# Side-chain replacements in a minibinder for a winged helix-turn-helix regulator

The target was a winged helix-turn-helix transcriptional regulator from Candidatus Bathyarchaeota archaeon.

Target sequence: MRKISRVRARIFKALADPVRLEILEFLRDGEKCVCEIVPYVGISQPLVSRHLAILKRCGLVRSRKEGNRRLYSITNPAIFRVIEAVDIAFAEALMKHAVEQMV

Starting binder sequence: SRAFRKVKALVRIMFSYLALDLPDGDLTEIAREISRVARGSRGPEPIRRALVRLHIEYAGGDFDPDDPENMELLNRIASEAARSILRVIHA

Folding the sequences together gives this model.
């Protein structure tokens, strides 16, 4: 098995959650504190912190302390080109083939 | 029946693509209604409208129908499923 397939799978696993995709979208235009991310995604702070840890471990976000707050930011905005390759037309095309196999 | 089982599978696929994973009983109820609509339909449009309505109903607060991107996605996905359902019912 090619090593790049394993690396890609690790990155895609970090993206495979709607909350983590929303966190990344929120961070697109700049640094945010956990206090801002929680109301944006609408889940509990412990769950947000767990998602941020997953994104950080994969290298998609980084954090820094500023006073009593922890701020998160995107490490490499190229990740959005990966995410946005799955657009509505692409999803529609894939679903078309999945349903055609059932006929 | 075989046609019913295929309709139910097509509903499951469509809803799963829209991130709505329903219990088997709900899928059976939806498939029953979609089969009824499809048997009375000459084209896919009545089936598509029923799929859209039922998705919004069962998704509840997990789907915002006032978001145009949500509706574009839903309508396009439902159109593909509706065409396949029509062929299954009228095969």

All structures and binding outcomes here were computed, and none was checked by experiment.

## 1. E72F+L73S+I77Y

Compared with the parent, here the starting binder, the mutant carrying E72F+L73S+I77Y showed a loss of predicted affinity. On binder helix 4, E72 and L73 had rested against target I88, and I77 against target E92 and M95. The mutant could not be placed reliably on the target. Serine may have removed nonpolar contact, or the aromatic rings may have crowded the site, but these effects could not be separated.

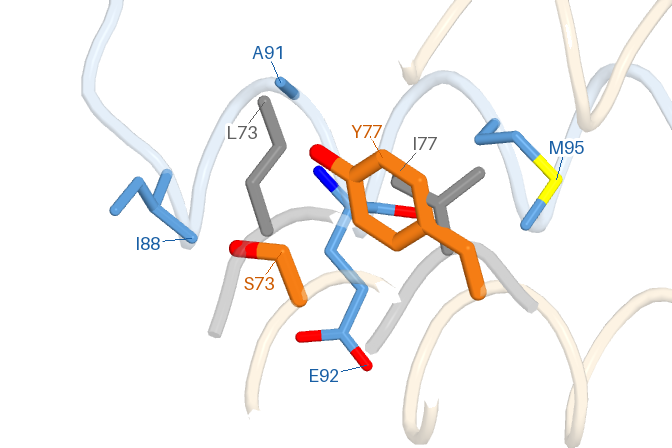
Binder I77Y and L73S near target I88, A91, E92 and M95, with old side chains in gray, new ones in orange and target residues in blue. In every panel, a dashed line is a polar contact in that particular model; the description keeps to bonds found in a majority of the models.

## 2. Y17F

With Y17F, the binder was predicted to hold the target more tightly. On binder helix 1, both rings lay against target L94, M95 and A98, although binder I13 lost its contact with target M95 after the change. The replacement removed only a hydroxyl, which suggested that this nonpolar patch preferred a ring with no polar group to shield from water. This mutant became the parent.

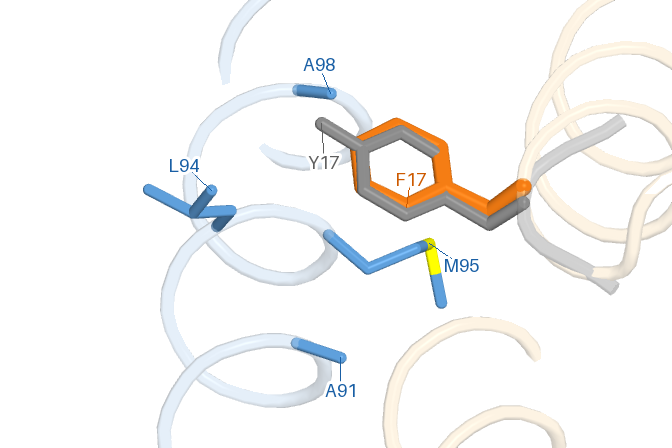
Binder Y17F beside target A91, L94, M95 and A98.

## 3. F17W+E72L

F17W+E72L was predicted to make a far poorer binder than the parent. Binder F17 had covered target L94, M95 and A98, and binder E72 had met target I88, but no dependable bound arrangement emerged for the mutant. Tryptophan may have been too large for the patch, although the leucine could also have contributed. The Y17F parent was kept.

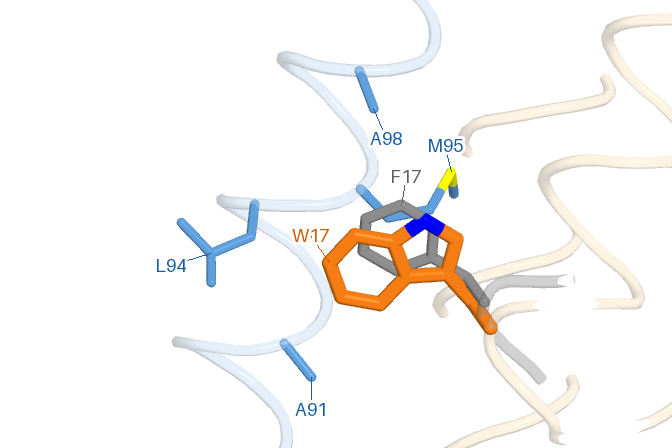
Binder F17W with target A91, L94, M95 and A98.

## 4. R76M+I77D

Swapping in R76M+I77D left a much weaker binder in the prediction. On the parent's helix 4, R76 had touched target I88 and formed a salt bridge with target E92. Methionine removed that positive charge, while aspartate put a negative one where binder I77 had met target E92 and M95. Both plausibly clashed with the chemistry around the glutamate, but the mutant's placement was too uncertain to confirm this.

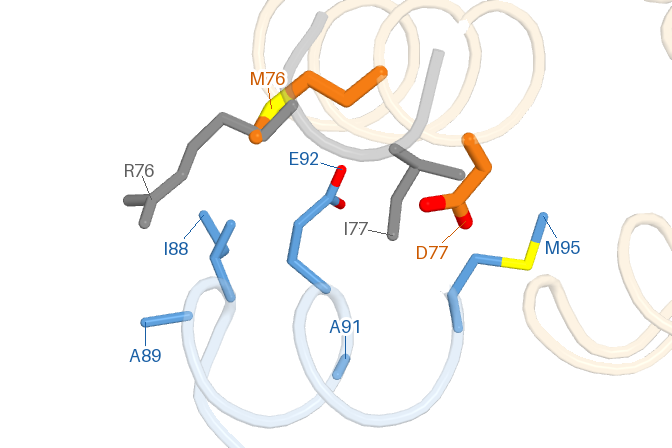
Binder R76M and I77D near target I88, E92 and M95.

## 5. R76K+E80K+V88N

With R76K+E80K+V88N built in, the binder was expected to be a far looser partner. These helix 4 replacements involved the salt bridge to target E92, the contacts of binder E80 with target E92 and K96, and that of binder V88 with target V103. No trustworthy complex resulted. Keeping a positive charge at binder position 76 was not enough here, perhaps because lysine reached less far, binder K80 repelled target K96, or asparagine suited the valine poorly.

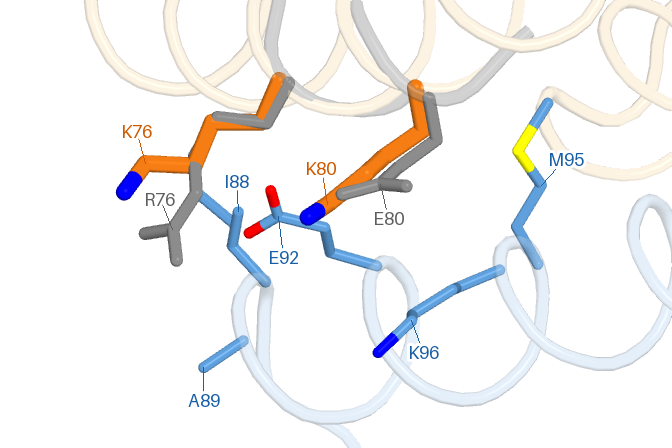
Binder E80K and R76K around target I88, E92 and K96.

## 6. L10A+R76Q

For L10A+R76Q, computed affinity declined steeply from the parent. Binder L10, on helix 1, had leaned on target V99 and M102, and alanine offered much less surface. Glutamine at binder position 76 could donate hydrogen bonds but lacked the charge to pair with target E92. The mutant had no well-defined position on the target, possibly because two separate parts of the interface were weakened at once.

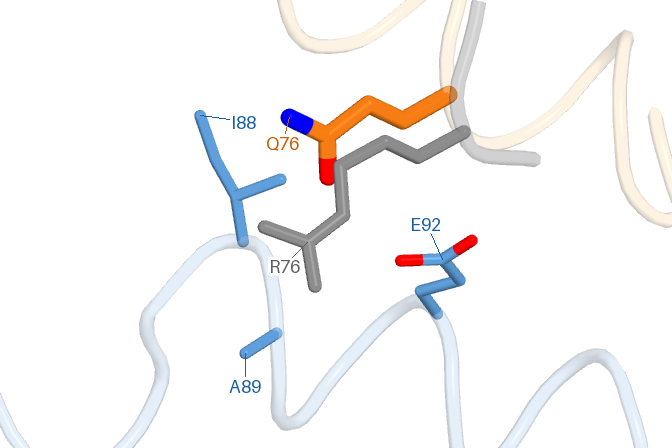
Binder R76Q beside target I88, A89 and E92.

## 7. R76N+E80G

Relative to the parent, the binder carrying R76N+E80G showed a large loss of predicted affinity. Short, neutral asparagine could not reproduce the salt bridge to target E92. Glycine removed the side chain that had met target E92 and K96, and its flexibility may have destabilized binder helix 4. Without a reliable model of the complex, both explanations remained inferences.

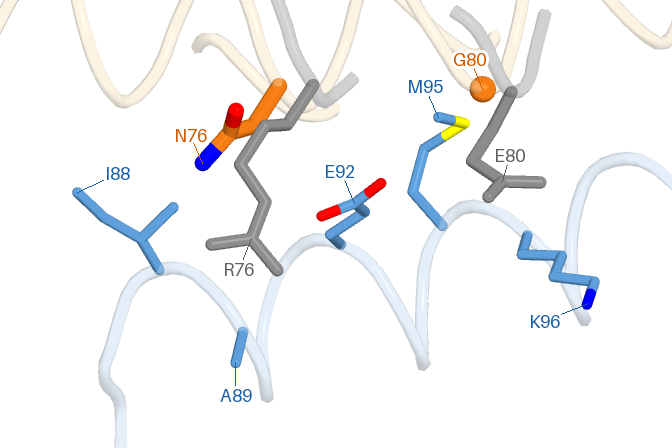
Binder R76N and E80G with target I88, E92, M95 and K96.

## 8. I13R+E80D+A81M

The I13R+E80D+A81M mutant was modelled as binding more loosely. On binder helix 1, I13 had touched target A98, V99 and M102; arginine instead met target M95 and M102 and hydrogen-bonded to the backbone of target A98. Binder D80 kept a negative charge near target E92. Binder A81 had only grazed target M95, whereas M81 reached target V99, which lost contact with binder S84. Binder L10 also gained target V103. The new contacts may not have repaid the cost of putting a charge among nonpolar residues.

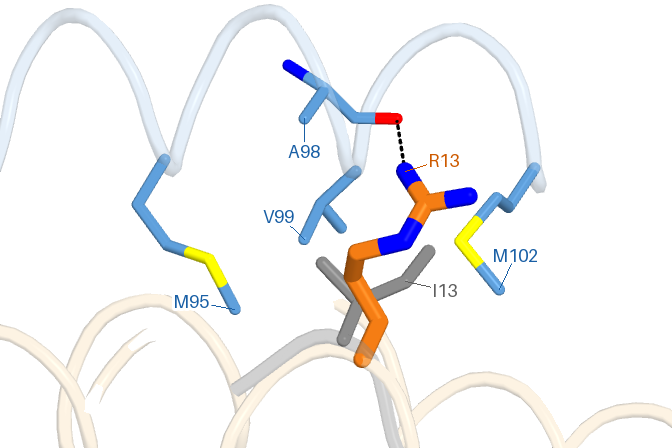
Binder I13R among target M95, A98, V99 and M102.

## 9. L10Y

L10Y gave a poorer predicted binder than the parent. Tyrosine kept the leucine's contacts with target V99 and M102, but the surroundings shifted. Binder A9 gained target M102, and binder I13 and E80 gained target M95, while binder S84 and V88 lost target V99 and V103, respectively. The bulky ring seemed to disturb how the end of helix 4 sat on the target.

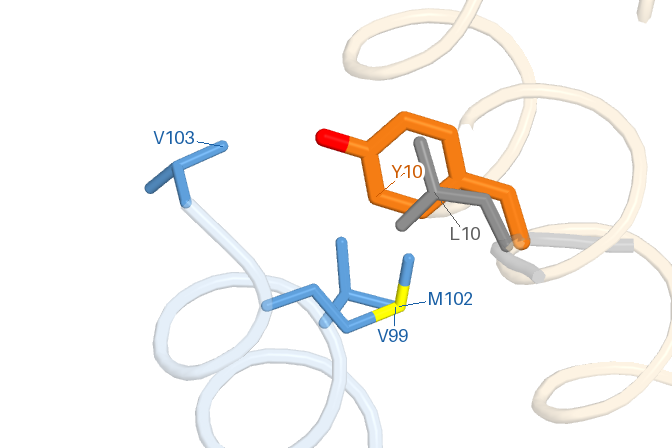
Binder L10Y next to target V99, M102 and V103.

## 10. L10M+M14L+L73F

Introducing L10M+M14L+L73F weakened predicted binding. Binder M10 added target V103 to the leucine's contacts, binder F73 reached target A91 as well as I88, and binder position 14 on helix 1 still only brushed target M95. Binder A9 and E80 picked up target M102 and M95, but binder E72 and S84 lost target I88 and V99. Longer reach had not meant a better fit, and the contacts did not single out a cause.

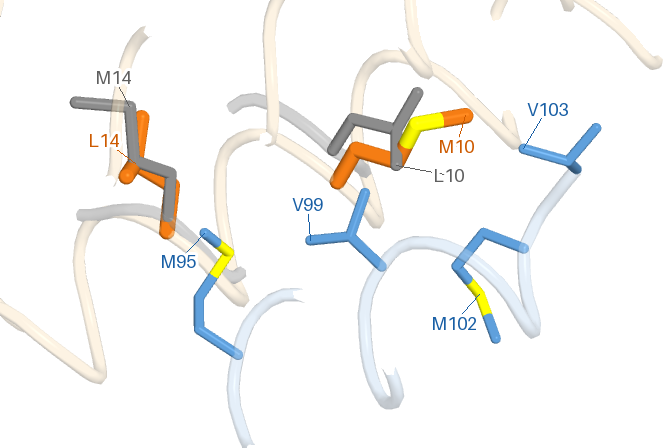
Binder L10M and M14L near target M95, V99, M102 and V103.

## 11. I13M+E72Y+E80R

Once I13M+E72Y+E80R was built in, the target was predicted to find the binder a much looser partner. In the parent, I13 had fitted against target A98, V99 and M102, and binder E72 against target I88. Arginine at binder position 80 might have attracted target E92, but might equally have repelled target K96. The bound geometry was too doubtful to show which replacement mattered.

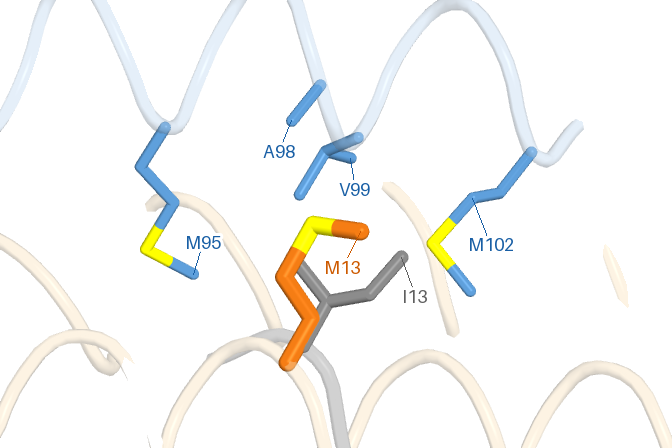
Binder I13M with target M95, A98, V99 and M102.

## 12. F17Y+R76W+R87W

The affinity computed for F17Y+R76W+R87W fell far below the parent's. F17Y restored the hydroxyl whose removal had helped in mutant 2, so it probably explained part of the loss. The tryptophans replaced two helix 4 arginines, one paired with target E92 and the other lying against target V103. No convincing complex was obtained, and lost charge and added bulk were both possible contributors.

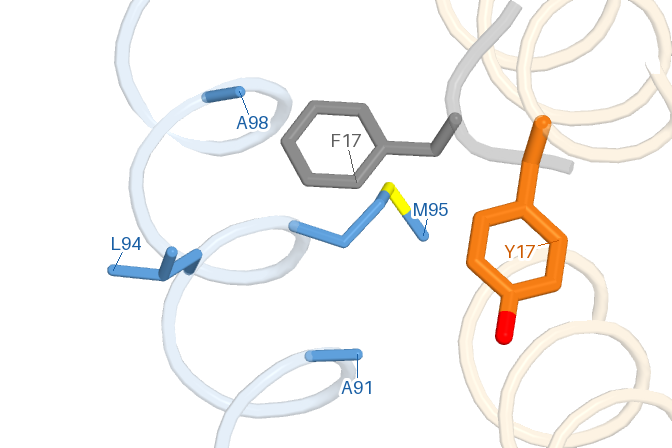
Binder F17Y, with the mutant laid onto the parent's pose, near target A91, L94, M95 and A98.

## 13. E72R+R76Q+E80D

Against the parent, the binder with E72R+R76Q+E80D showed a sharp drop in expected affinity. It lost the arginine that had paired with target E92 and gained another one helical turn earlier, where binder E72 had touched target I88. Binder position 80 stayed acidic. The mutant's contacts could not be established, but the relocated charge apparently failed to stand in for binder R76.

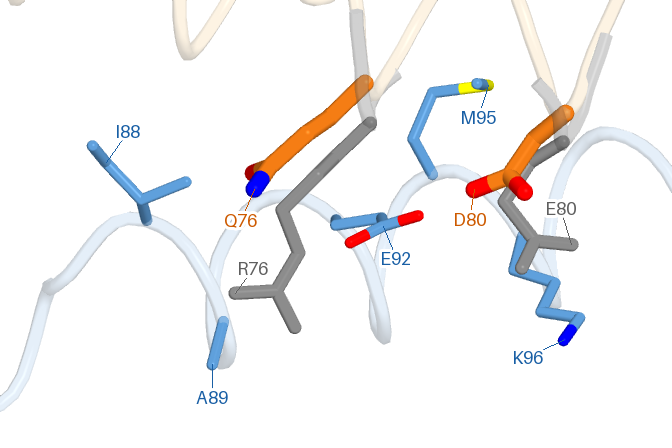
Binder E80D and R76Q around target I88, E92 and K96.

## 14. S84L

With S84L alone, the binder was predicted to hold the target far more loosely. The small serine on binder helix 4 had sat against target V99. Leucine might have seemed a natural match for valine, yet the mutant found no settled placement. The likeliest reading was that the helices approached too closely here to admit a large side chain.

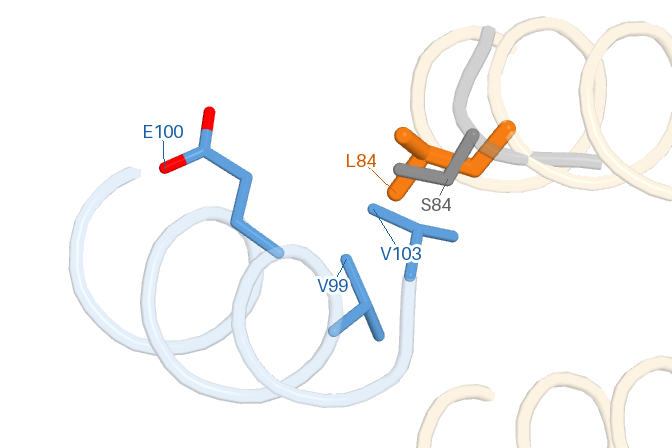
Binder S84L beside target V99, E100 and V103.

## 15. L10A

L10A was likely a poorer binder than the parent, according to the prediction. Leucine had engaged target V99 and M102, whereas alanine only skimmed V99. Binder K6 and I13 gained target V103 and M95, but binder S84 lost target V99, suggesting an underfilled site. The decline was smaller than for L10A+R76Q, which pointed to R76Q as the source of the extra loss in mutant 6.

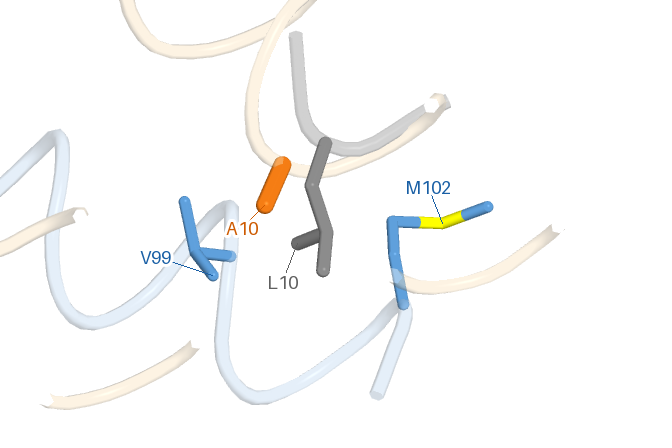
Binder L10A next to target V99 and M102.

## 16. R76L+A81M

Swapping in R76L+A81M left the binder with much weaker modelled binding. Leucine could not keep the salt bridge to target E92, and methionine added bulk where binder A81 had hardly reached target M95. No credible bound structure emerged. Because mutant 8 had retained one while carrying A81M, suspicion fell mainly on R76L, though the backgrounds differed.

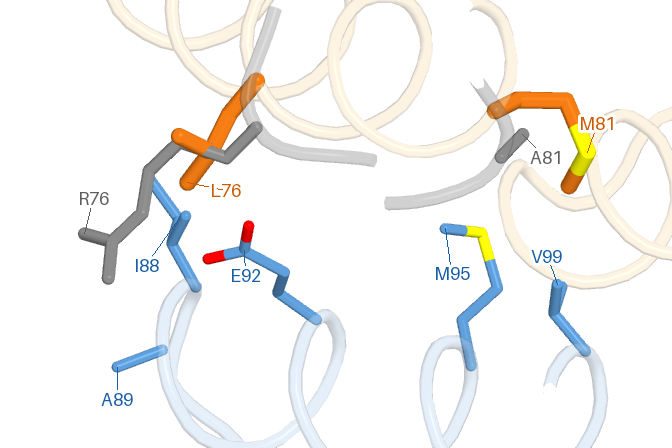
Binder R76L and A81M near target I88, E92, M95 and V99.

## 17. L10I+E80V

With L10I+E80V engineered in, the binder was expected to be a tighter partner. Binder I10 kept the contacts with target V99 and M102, and binder A9 gained target M102. Binder V80 still touched target E92 and K96, added target M95, and no longer held a negative charge beside E92. Relief of that repulsion was a plausible explanation, but neither replacement was tested alone. This mutant, which retained Y17F, became the parent.

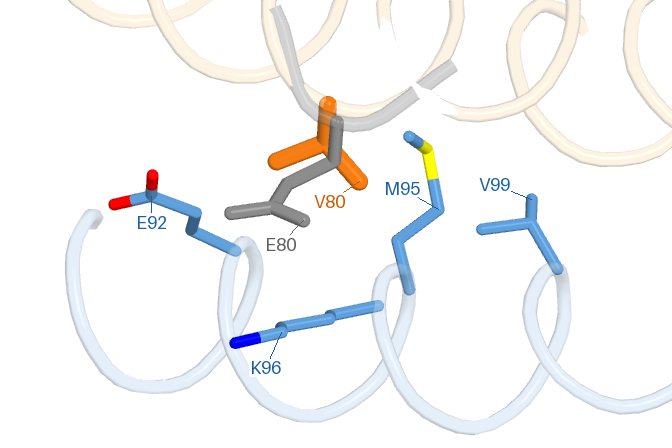
Binder E80V among target E92, M95, K96 and V99.

## 18. D67S+I77L+S84A

For D67S+I77L+S84A, computed affinity improved over the new parent. Binder position 67, in a loop, made no persistent target contact before or after. Binder L77 kept target E92 and M95, and binder A84 kept target V99, so the contacts did not explain the gain. Leucine and alanine, both good helix formers, may have steadied helix 4, and alanine offered a nonpolar surface without added bulk. All three replacements were carried forward.

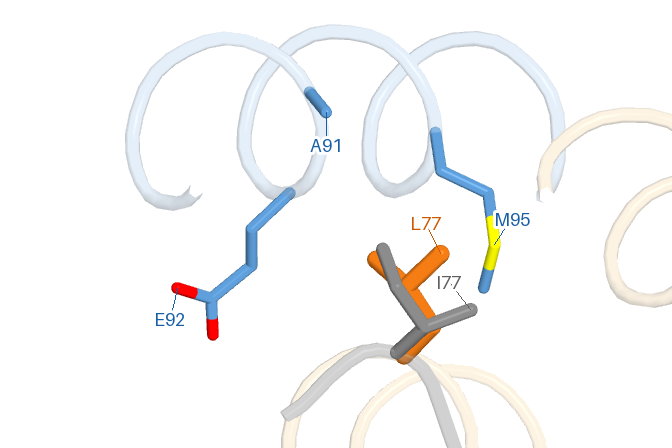
Binder I77L beside target A91, E92 and M95.

## The resulting design and what the target favored

The best design was mutant 18, which carried L10I+Y17F+D67S+I77L+E80V+S84A and was predicted to bind far better than the starting binder.

Final sequence: SRAFRKVKAIVRIMFSFLALDLPDGDLTEIAREISRVARGSRGPEPIRRALVRLHIEYAGGDFDPDSPENMELLNRLASVAARAILRVIHA

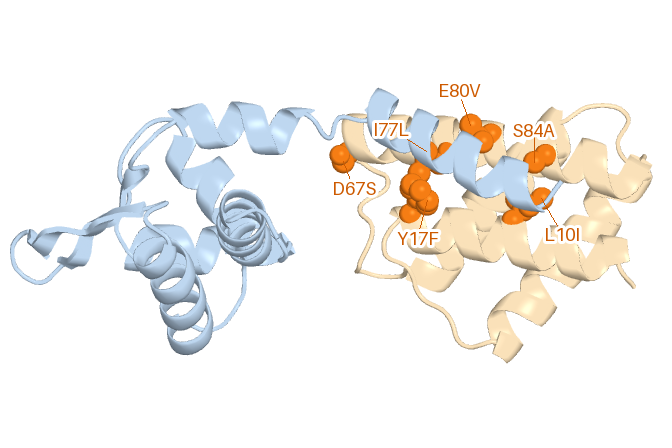
The whole final complex, with the target in pale blue, the binder in pale orange and side chains that differ from the start as orange spheres.

The predictions favored a largely nonpolar face, formed by binder helices 1 and 4, against the mostly helical target stretch from I88 to V103. On helix 1, they favored medium-sized aliphatic residues, I10 and I13, against target V99 and M102, and phenylalanine at position 17 against target L94 and M95. Binder A9 and M14 added contacts with target M102 and M95. Y17F was the only gain traced to a single replacement.

On helix 4, the favored design kept R76 paired with target E92; every mutant that replaced it fared far worse, though always alongside other replacements. Binder E72 and L73 covered target I88, while nonpolar L77 and V80 met target E92 and M95. A small residue suited binder position 84, opposite target V99. Binder R87 and V88 lay against target V103, with R87 also forming a salt bridge to target E100.

The predictions argued most directly against leucine at binder position 84, alanine or tyrosine at 10, and tyrosine at 17. Evidence from combined replacements also cautioned against losing R76 and, more tentatively, against tryptophan at 17 or charged side chains at 13, 77 and 80.